Side-chain swaps in an antibody Fv against a heavy-metal-associated domain

A glutamate near the end of an acidic helix stood out in the site studied here, on a heavy-metal-associated domain-containing protein from Actinomycetota. In the starting antibody Fv, basic and aromatic heavy-chain side chains surrounded it. All structures and binding outcomes described here were computed, and none was measured.

The target sequence was: MMKKVELVAEDISCNHCKMTIEKGISNVDGVSSVTVDIDAKSVSIDLDDDGTSVDALIAEMDELGYPAKLVQSS

The starting Fv was: VH: QVQLVQSGAEVKKPGASVKVSCKASGYTDDDRRLHWVRQAPGQGLEWMGYIRPAFGITSYHQNFKDRVTMTRDTSISTAYMELSRLRSDDTAVYYCARKTNSTTIGFAMNIWGQGTTVTVSS VL: DIVMSQSPSSLSASVGDRVTITCKSSQSLLYGGGTSDVLAWYQQKPGKSPKLLIYWASKRLSGVPDRFSGSGSGTDFTLTISSLQPEDFATYYCQQSLDPWTFGQGTKLEIK

Folding the sequences together gives this model.
Amino acid sequence: MMKKVELVAEDISCNHCKMTIEKGISNVDGVSSVTVDIDAKSVSIDLDDDGTSVDALIAEMDELGYPAKLVQSS
Amino acid sequence: QVQLVQSGAEVKKPGASVKVSCKASGYTDDDRRLHWVRQAPGQGLEWMGYIRPAFGITSYHQNFKDRVTMTRDTSISTAYMELSRLRSDDTAVYYCARKTNSTTIGFAMNIWGQGTTVTVSS
Amino acid sequence: DIVMSQSPSSLSASVGDRVTITCKSSQSLLYGGGTSDVLAWYQQKPGKSPKLLIYWASKRLSGVPDRFSGSGSGTDFTLTISSLQPEDFATYYCQQSLDPWTFGQGTKLEIK
Repeated sequence: MMKKVELVAEDISCNHCKMTIEKGISNVDGVSSVTVDIDAKSVSIDLDDDGTSVDALIAEMDELGYPAKLVQSS
Repeated sequence: QVQLVQSGAEVKKPGASVKVSCKASGYTDDDRRLHWVRQAPGQGLEWMGYIRPAFGITSYHQNFKDRVTMTRDTSISTAYMELSRLRSDDTAVYYCARKTNSTTIGFAMNIWGQGTTVTVSS
Repeated sequence: DIVMSQSPSSLSASVGDRVTITCKSSQSLLYGGGTSDVLAWYQQKPGKSPKLLIYWASKRLSGVPDRFSGSGSGTDFTLTISSLQPEDFATYYCQQSLDPWTFGQGTKLEIK
């Protein structure tokens, strides 16, 4: 069963941002998919049941240069 | 497995500069923060700042901002920390440190160089 | 800067003892308005580089013996060694990562 996490990062503005985030987050253990919506400035992440925590994902976004906030986790 | 290998010990006089290197081996470059931390003899750890190697973005602790320069040469996977206008109280072991490539440890540093002893004496 | 105050500065204990080291921060270490604290614990032996033990205040790094545990939140944090071993003789540092990064002054653990 996958968990779904949605983050907002205000510094997302372009395709380079999208590529950087998608590559970086896809390398995090337990992440099965990641999609950036540039217009919404959002990052949608699917996690395995025993995947990483939301705080760790937000910290990784900061490490990539895109400070983020949690919108919703299901 | 990522390893950080630092340059050898240095002896300097007050007023000089020192440039310590930190070479990453065992992986391809990424843009994770590479931190510099020093430790004077018998003292605790003191964070100096970091560099993000891909674009050379730096952040320096206020105590060092006027004297420290952190750079990198991505073609050889090496970062540098240069400290100028050395004083005797800059005598310390200087470490580079970072986190592993794929991890959920936040900002903690689980990969450390072996340390470079810098001695500043007249 | 966020000040990290460790207590005690040094202590002596016997093999098998339960040891507790505390770390207090001058500000909350809760990250990004979340529920996790950006607090790490390191072990350092003489002549060696620091070794990460605990991250996110309570998460043990893979390969670290389960006698090491971290607890606490906000401003008050604790490292516990449940049954002290001879190889645990070292200095321990807490560290926070809410820019600028700062370390506690260290706690030197001596074995009686």

Residues were numbered sequentially along each chain, not by an antibody scheme, making that glutamate E63. Heavy-chain R32, R33 and K99 formed salt bridges to the target's E60, D62 and E63 cluster, while the light chain covered the same helix around D55. Each variant was compared with the parent, the best design up to that point.

The light-chain swap W56->G gave a far poorer predicted binder than the parent. In CDR-L2, the tryptophan had rested against target D55, A56 and A59, and without it the Fv could not be placed reliably. The small alanines probably left a flat patch of helix that suited a broad ring, which glycine could not cover.

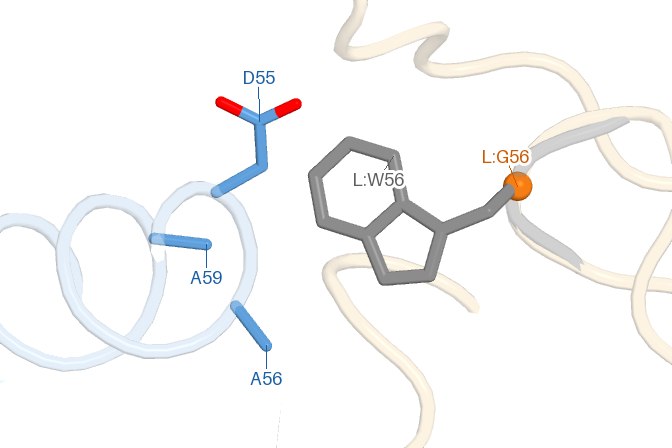
Light-chain W56->G is overlaid on the parent's pose, with the old side chain in gray, the new residue in orange and target D55, A56 and A59 in blue. These views use one predicted model apiece and draw its polar contacts as dashes; the text counts only contacts that most of the models share.

Heavy-chain R52->S + light-chain Y31->S ranked about level with the parent and was not kept. The arginine had hydrogen-bonded to the backbone of target E63, and the tyrosine had lain against target I58 and A59. Neither serine held a lasting contact. The Fv shifted, however, and heavy-chain R32 and R33 found new contacts around target D62 and E63, which may have offset the losses.

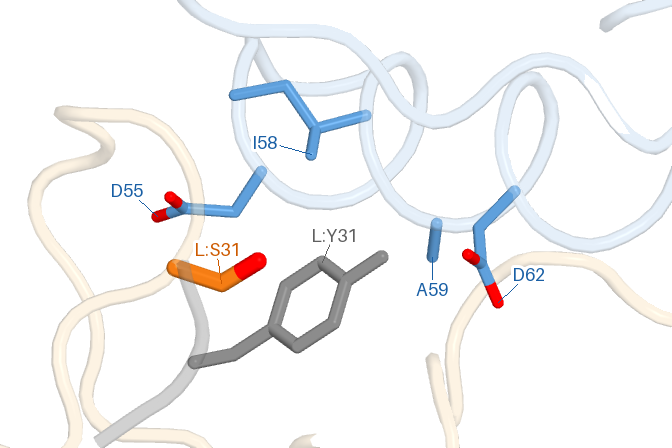
Light-chain Y31->S is shown beside target D55, I58, A59 and D62.

Heavy-chain R33->N + light-chain W56->A scored below the parent. The CDR-H1 arginine had formed salt bridges with target D62 and E63, which neutral asparagine could not reproduce, and alanine offered little of the tryptophan's surface. No dependable arrangement of the complex emerged, and either swap could have been responsible.

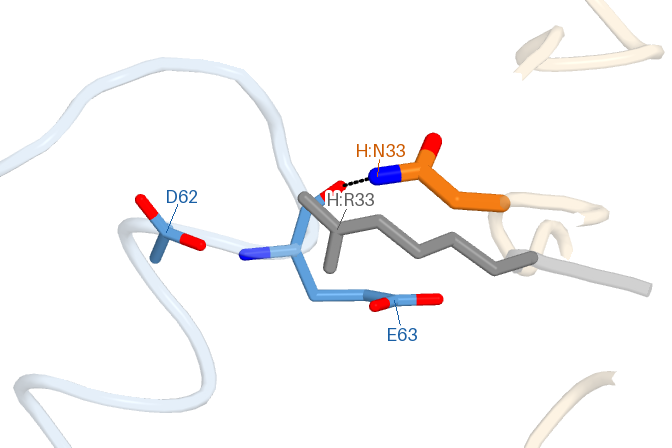
Heavy-chain R33->N is shown with target D62 and E63.

Heavy-chain R33->K + G106->R was predicted to bind worse. Lysine preserved the charge facing target D62 and E63, but the CDR-H3 glycine, which had only grazed target A59 and E63, gave way to a long side chain. Crowding or a changed loop shape was plausible, although the modelled complex was too uncertain to show either.

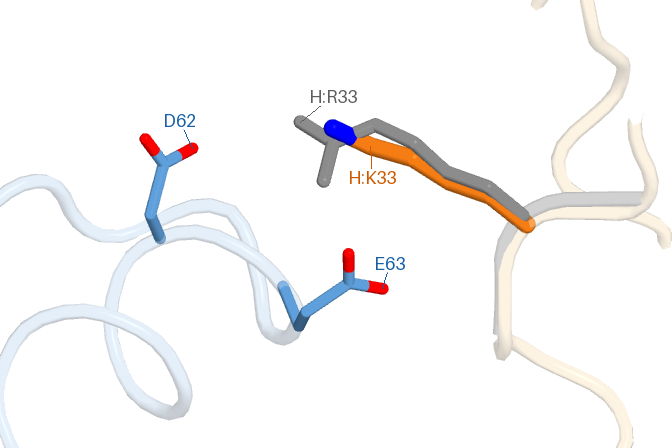
Heavy-chain R33->K is overlaid on the parent's pose near target D62 and E63.

With heavy-chain R33->K + F107->K, the prediction was essentially unchanged, and the parent stayed. K33 kept the salt bridge to target E63 but reached D62 only through its backbone. At position 107, phenylalanine had lain over target A59, D62 and E63; lysine gave up A59 and formed salt bridges with both acids. New charge pairing may thus have balanced what was lost.

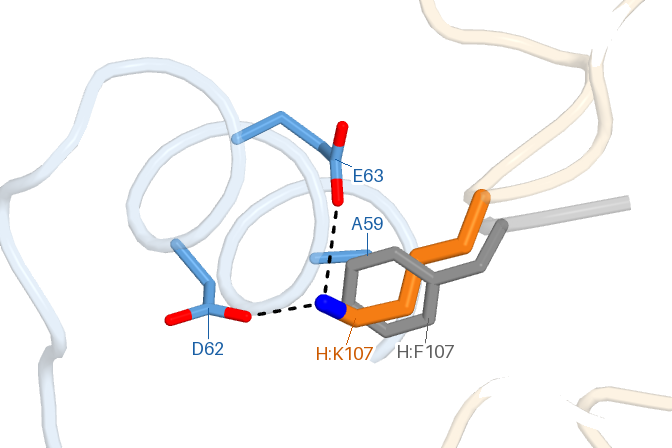
Heavy-chain F107->K is shown against target A59, D62 and E63.

Heavy-chain T104->P + F107->N came out behind in the prediction. The threonine had sat against target V28, T52 and A56, so the swaps altered separate packing sites of CDR-H3 together. Short, polar asparagine was perhaps a poor substitute for the ring, but the variant had no trustworthy pose from which to judge.

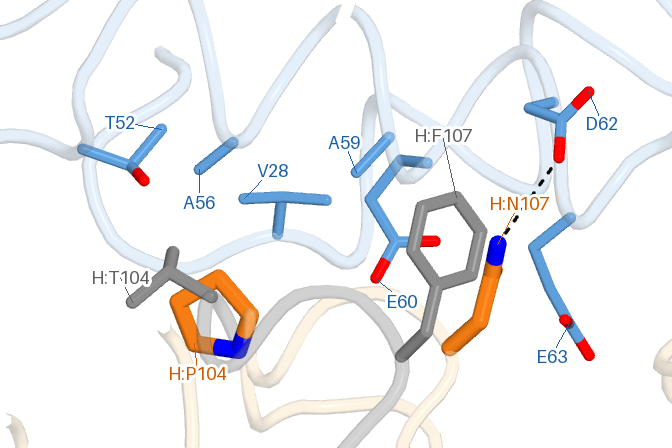
Heavy-chain T104->P + F107->N is shown among target V28, T52, A56, A59, E60, D62 and E63.

Heavy-chain A54->I ranked better and became the parent. Neither residue at this CDR-H2 position made a stable contact with the target. Nearby, heavy-chain R52 gained a salt bridge to target D62, while heavy-chain T104 lost touch with target A56. The benefit therefore seemed indirect, with the bulkier isoleucine possibly helping to position the arginine.

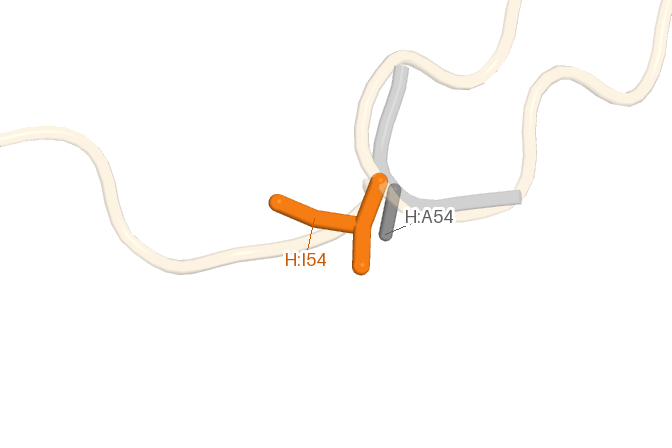
Heavy-chain A54->I is shown with the earlier binder overlaid on the new pose and no target residue near enough to draw.

Light-chain S36->N scored about the same as this parent and was not carried forward. The CDR-L1 serine had lain against target D55 and hydrogen-bonded to it, partly through the backbone, and asparagine did likewise. Either small polar residue apparently served. Elsewhere, heavy-chain R33 gained a backbone hydrogen bond to target E63, and heavy-chain T104 slipped off target V28.

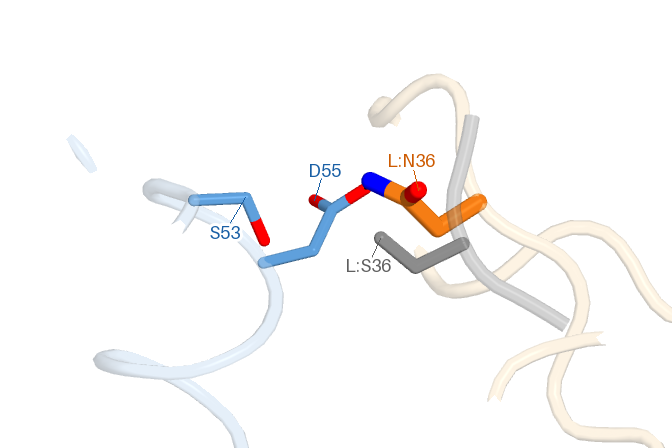
Light-chain S36->N is shown next to target S53 and D55.

The variant carrying heavy-chain R52->Y was a poorer predicted binder. Arginine had hydrogen-bonded to the backbone of target D62 and E63 and paired with the charge of D62. Tyrosine kept the bond to E63 and leaned on target E63 and G65, but let go of D62. The added packing apparently did not make up for this, as might be expected at a helix end, where exposed carbonyls favor a positive group.

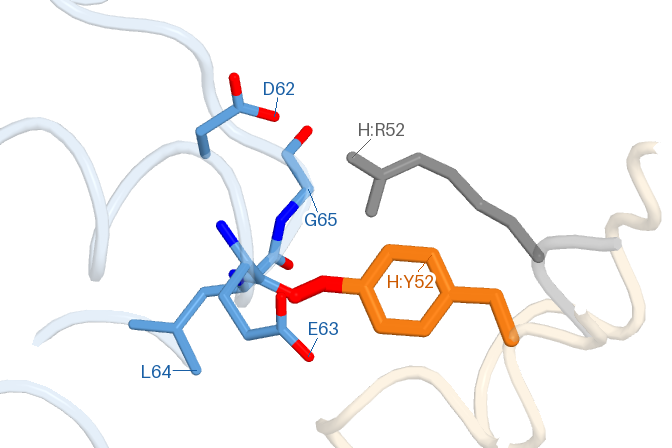
Heavy-chain R52->Y is shown with target D62, E63, L64 and G65.

Heavy-chain F55->Y + T104->P came out ahead in the prediction, and both swaps entered the parent. By then the threonine touched only target V28, whereas proline fitted against V28, T52 and E60. The new tyrosine brushed target H16, where phenylalanine had made no lasting contact, and heavy-chain R33 added a backbone hydrogen bond to target E63. A rigid, snugly seated proline was a plausible cause, though neither swap was tested alone. The result also cast suspicion on F107->N in the earlier proline variant.

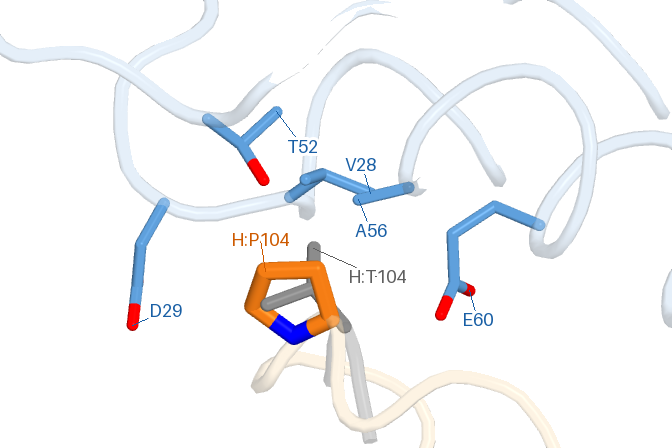
Heavy-chain T104->P is shown among target V28, D29, T52, A56 and E60.

Heavy-chain F107->L ranked worse than the updated parent. Where the ring had spanned target A59, D62 and E63, leucine reached only E63, and heavy-chain R52 lost its salt bridge to D62. Hydrophobicity alone seemed insufficient. Reach across the helix may have mattered more, consistent with the earlier tolerance of a long lysine here.

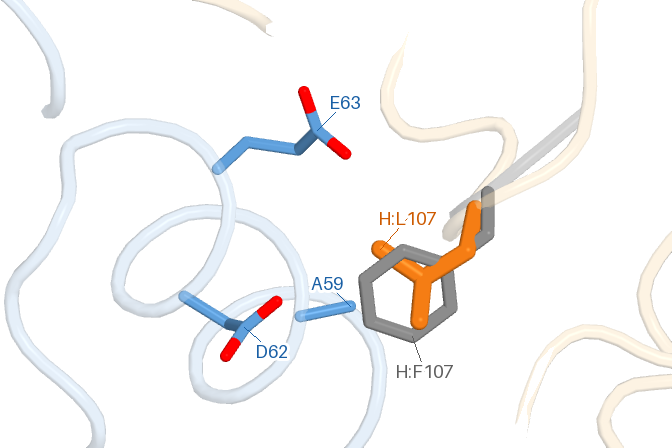
Heavy-chain F107->L is shown against target A59, D62 and E63.

Heavy-chain Y27->L + R52->K scored far below the parent. Leucine lost the tyrosine's glancing contact with target K23. Lysine still bonded to the backbone of target E63 but no longer held D62, and heavy-chain F107 came away from E63. A single amine probably could not span the partners of arginine's broad guanidinium. Yet serine at position 52 had been tolerated in an earlier, shifted complex, so the Y27 swap may have contributed to so large a drop.

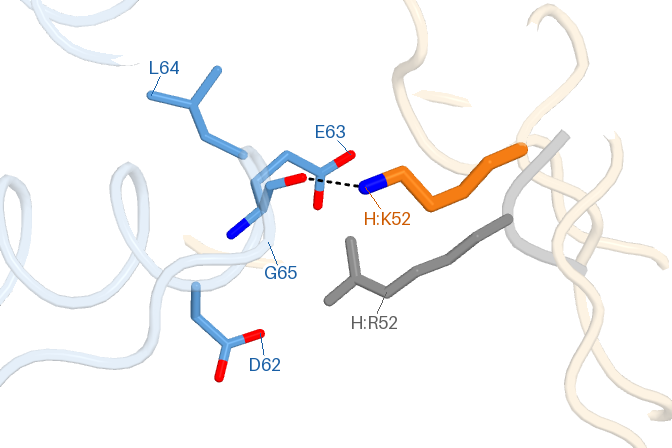
Heavy-chain R52->K is shown with target D62, E63, L64 and G65.

The pair heavy-chain D31->Y + K99->F was predicted to bind worse. The aspartate had scarcely met target E63, while tyrosine hydrogen-bonded to target E60 and lay against E60, E63 and L64. CDR-H3 also gained hydrogen bonds to target D29. However, phenylalanine gave up the lysine's salt bridge to target E60, and heavy-chain D29 lost its own to target K23. On this charged surface, the lost ion pairs seemingly outweighed the added contacts.

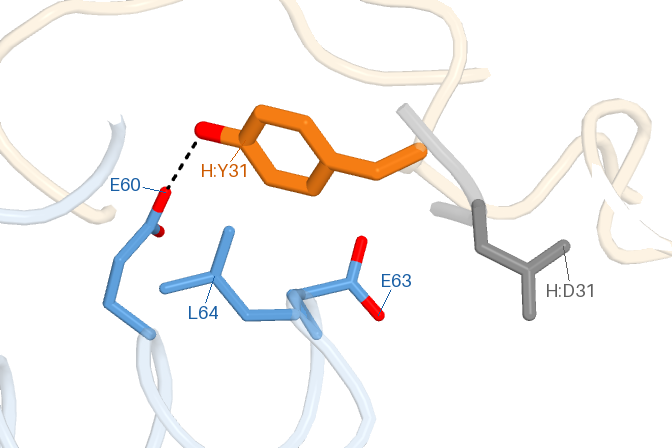
Heavy-chain D31->Y is shown beside target E60, E63 and L64.

Heavy-chain S102->K + light-chain G32->A was a better predicted binder and replaced the parent. Lysine kept the serine's backbone-to-backbone hydrogen bond with target D29, and light-chain position 32 had no persistent target contact before or after. The contacts did not explain the gain. Extra positive charge near an acidic target, or a stiffer CDR-L1, might have helped.

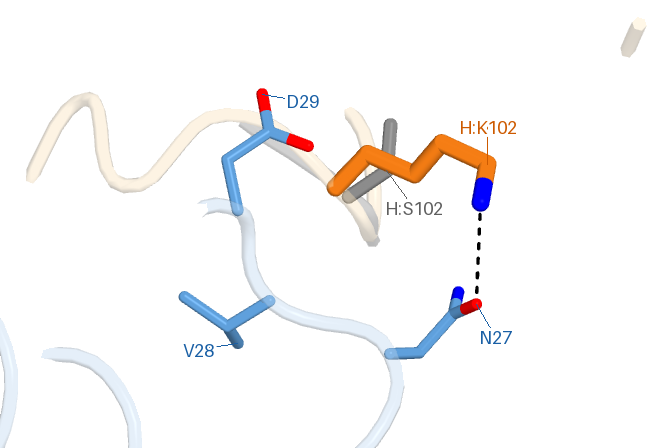
Heavy-chain S102->K is shown near target N27, V28 and D29.

Heavy-chain R33->E came out far behind in the prediction. The swap put a negative charge where arginine had bridged target D62 and E63, and no convincing pose was found. Repulsion was the likely reason, in keeping with the loss in the variant carrying asparagine here and the tolerance of lysine in one of its pairings.

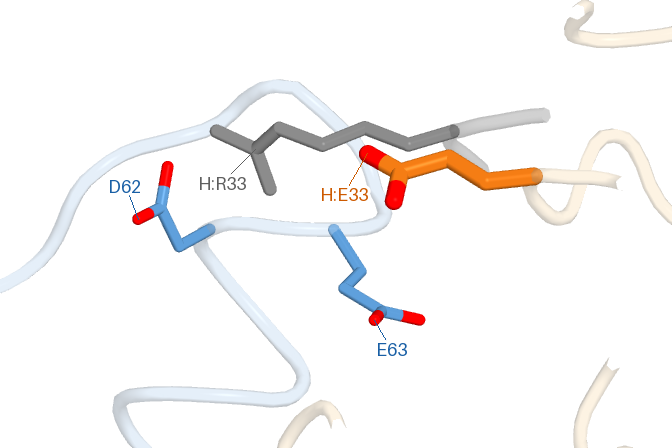
Heavy-chain R33->E is shown with target D62 and E63.

Heavy-chain K99->H + light-chain W56->L ranked far worse than the parent. Histidine, shorter and mostly uncharged, only skimmed target E60 and E63, losing the salt bridge to E60. Leucine still met target D55 and A56 but fell short of A59. Light-chain Y31 traded its packing against target D55 and A59 for a hydrogen bond to D62, and heavy-chain F107 left target E63. Both swaps probably loosened the fit along the helix, but their shares could not be separated.

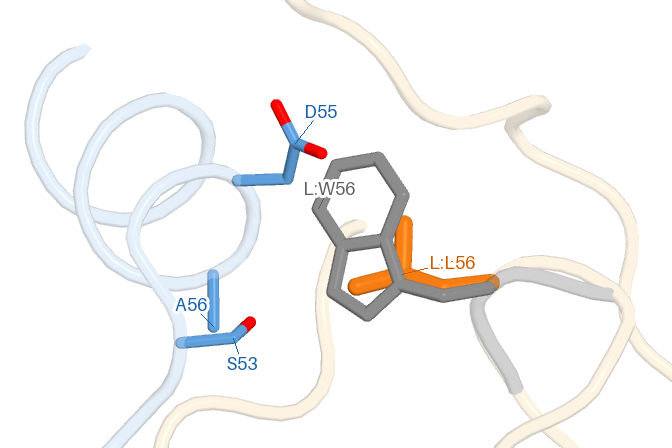
Light-chain W56->L is shown near target S53, D55 and A56, with the parent overlaid on the variant's pose.

The best design overall therefore carried heavy-chain A54->I + F55->Y + S102->K + T104->P and light-chain G32->A. It was predicted to bind far better than the starting Fv, and its interface was modelled with confidence.

Its sequence was: VH: QVQLVQSGAEVKKPGASVKVSCKASGYTDDDRRLHWVRQAPGQGLEWMGYIRPIYGITSYHQNFKDRVTMTRDTSISTAYMELSRLRSDDTAVYYCARKTNKTPIGFAMNIWGQGTTVTVSS VL: DIVMSQSPSSLSASVGDRVTITCKSSQSLLYAGGTSDVLAWYQQKPGKSPKLLIYWASKRLSGVPDRFSGSGSGTDFTLTISSLQPEDFATYYCQQSLDPWTFGQGTKLEIK

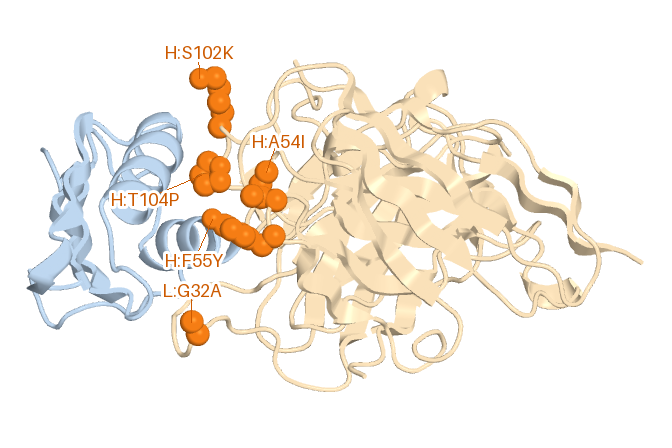
The whole final complex is shown with the target in pale blue, the binder in pale orange and the side chains that differ from the start as orange spheres.

Taken together, the predictions favored a binder that met the target's acidic helix with positive charge: heavy-chain R32 and K99 at target E60, heavy-chain R33 at target D62 and E63, and heavy-chain R52 at target D62 and the adjoining backbone. They also favored broad aromatic rings around target A59, chiefly light-chain W56 and heavy-chain F107, with light-chain Y31 alongside. A small hydrogen-bonding residue at light-chain position 36 suited target D55. At the rim, the favored design set heavy-chain P104 against target V28, T52 and E60, and paired heavy-chain Y27 and D29 with target K23.

The predicted gains came from swaps around this core that left its charges and rings in place. The changes to avoid, by the same predictions, were an acid at heavy-chain position 33, a smaller residue in place of light-chain W56, leucine in place of heavy-chain F107 and tyrosine in place of heavy-chain R52. Lysine at heavy-chain position 52 and loss of the charge at heavy-chain K99 were also disfavored, although that evidence came only from paired swaps.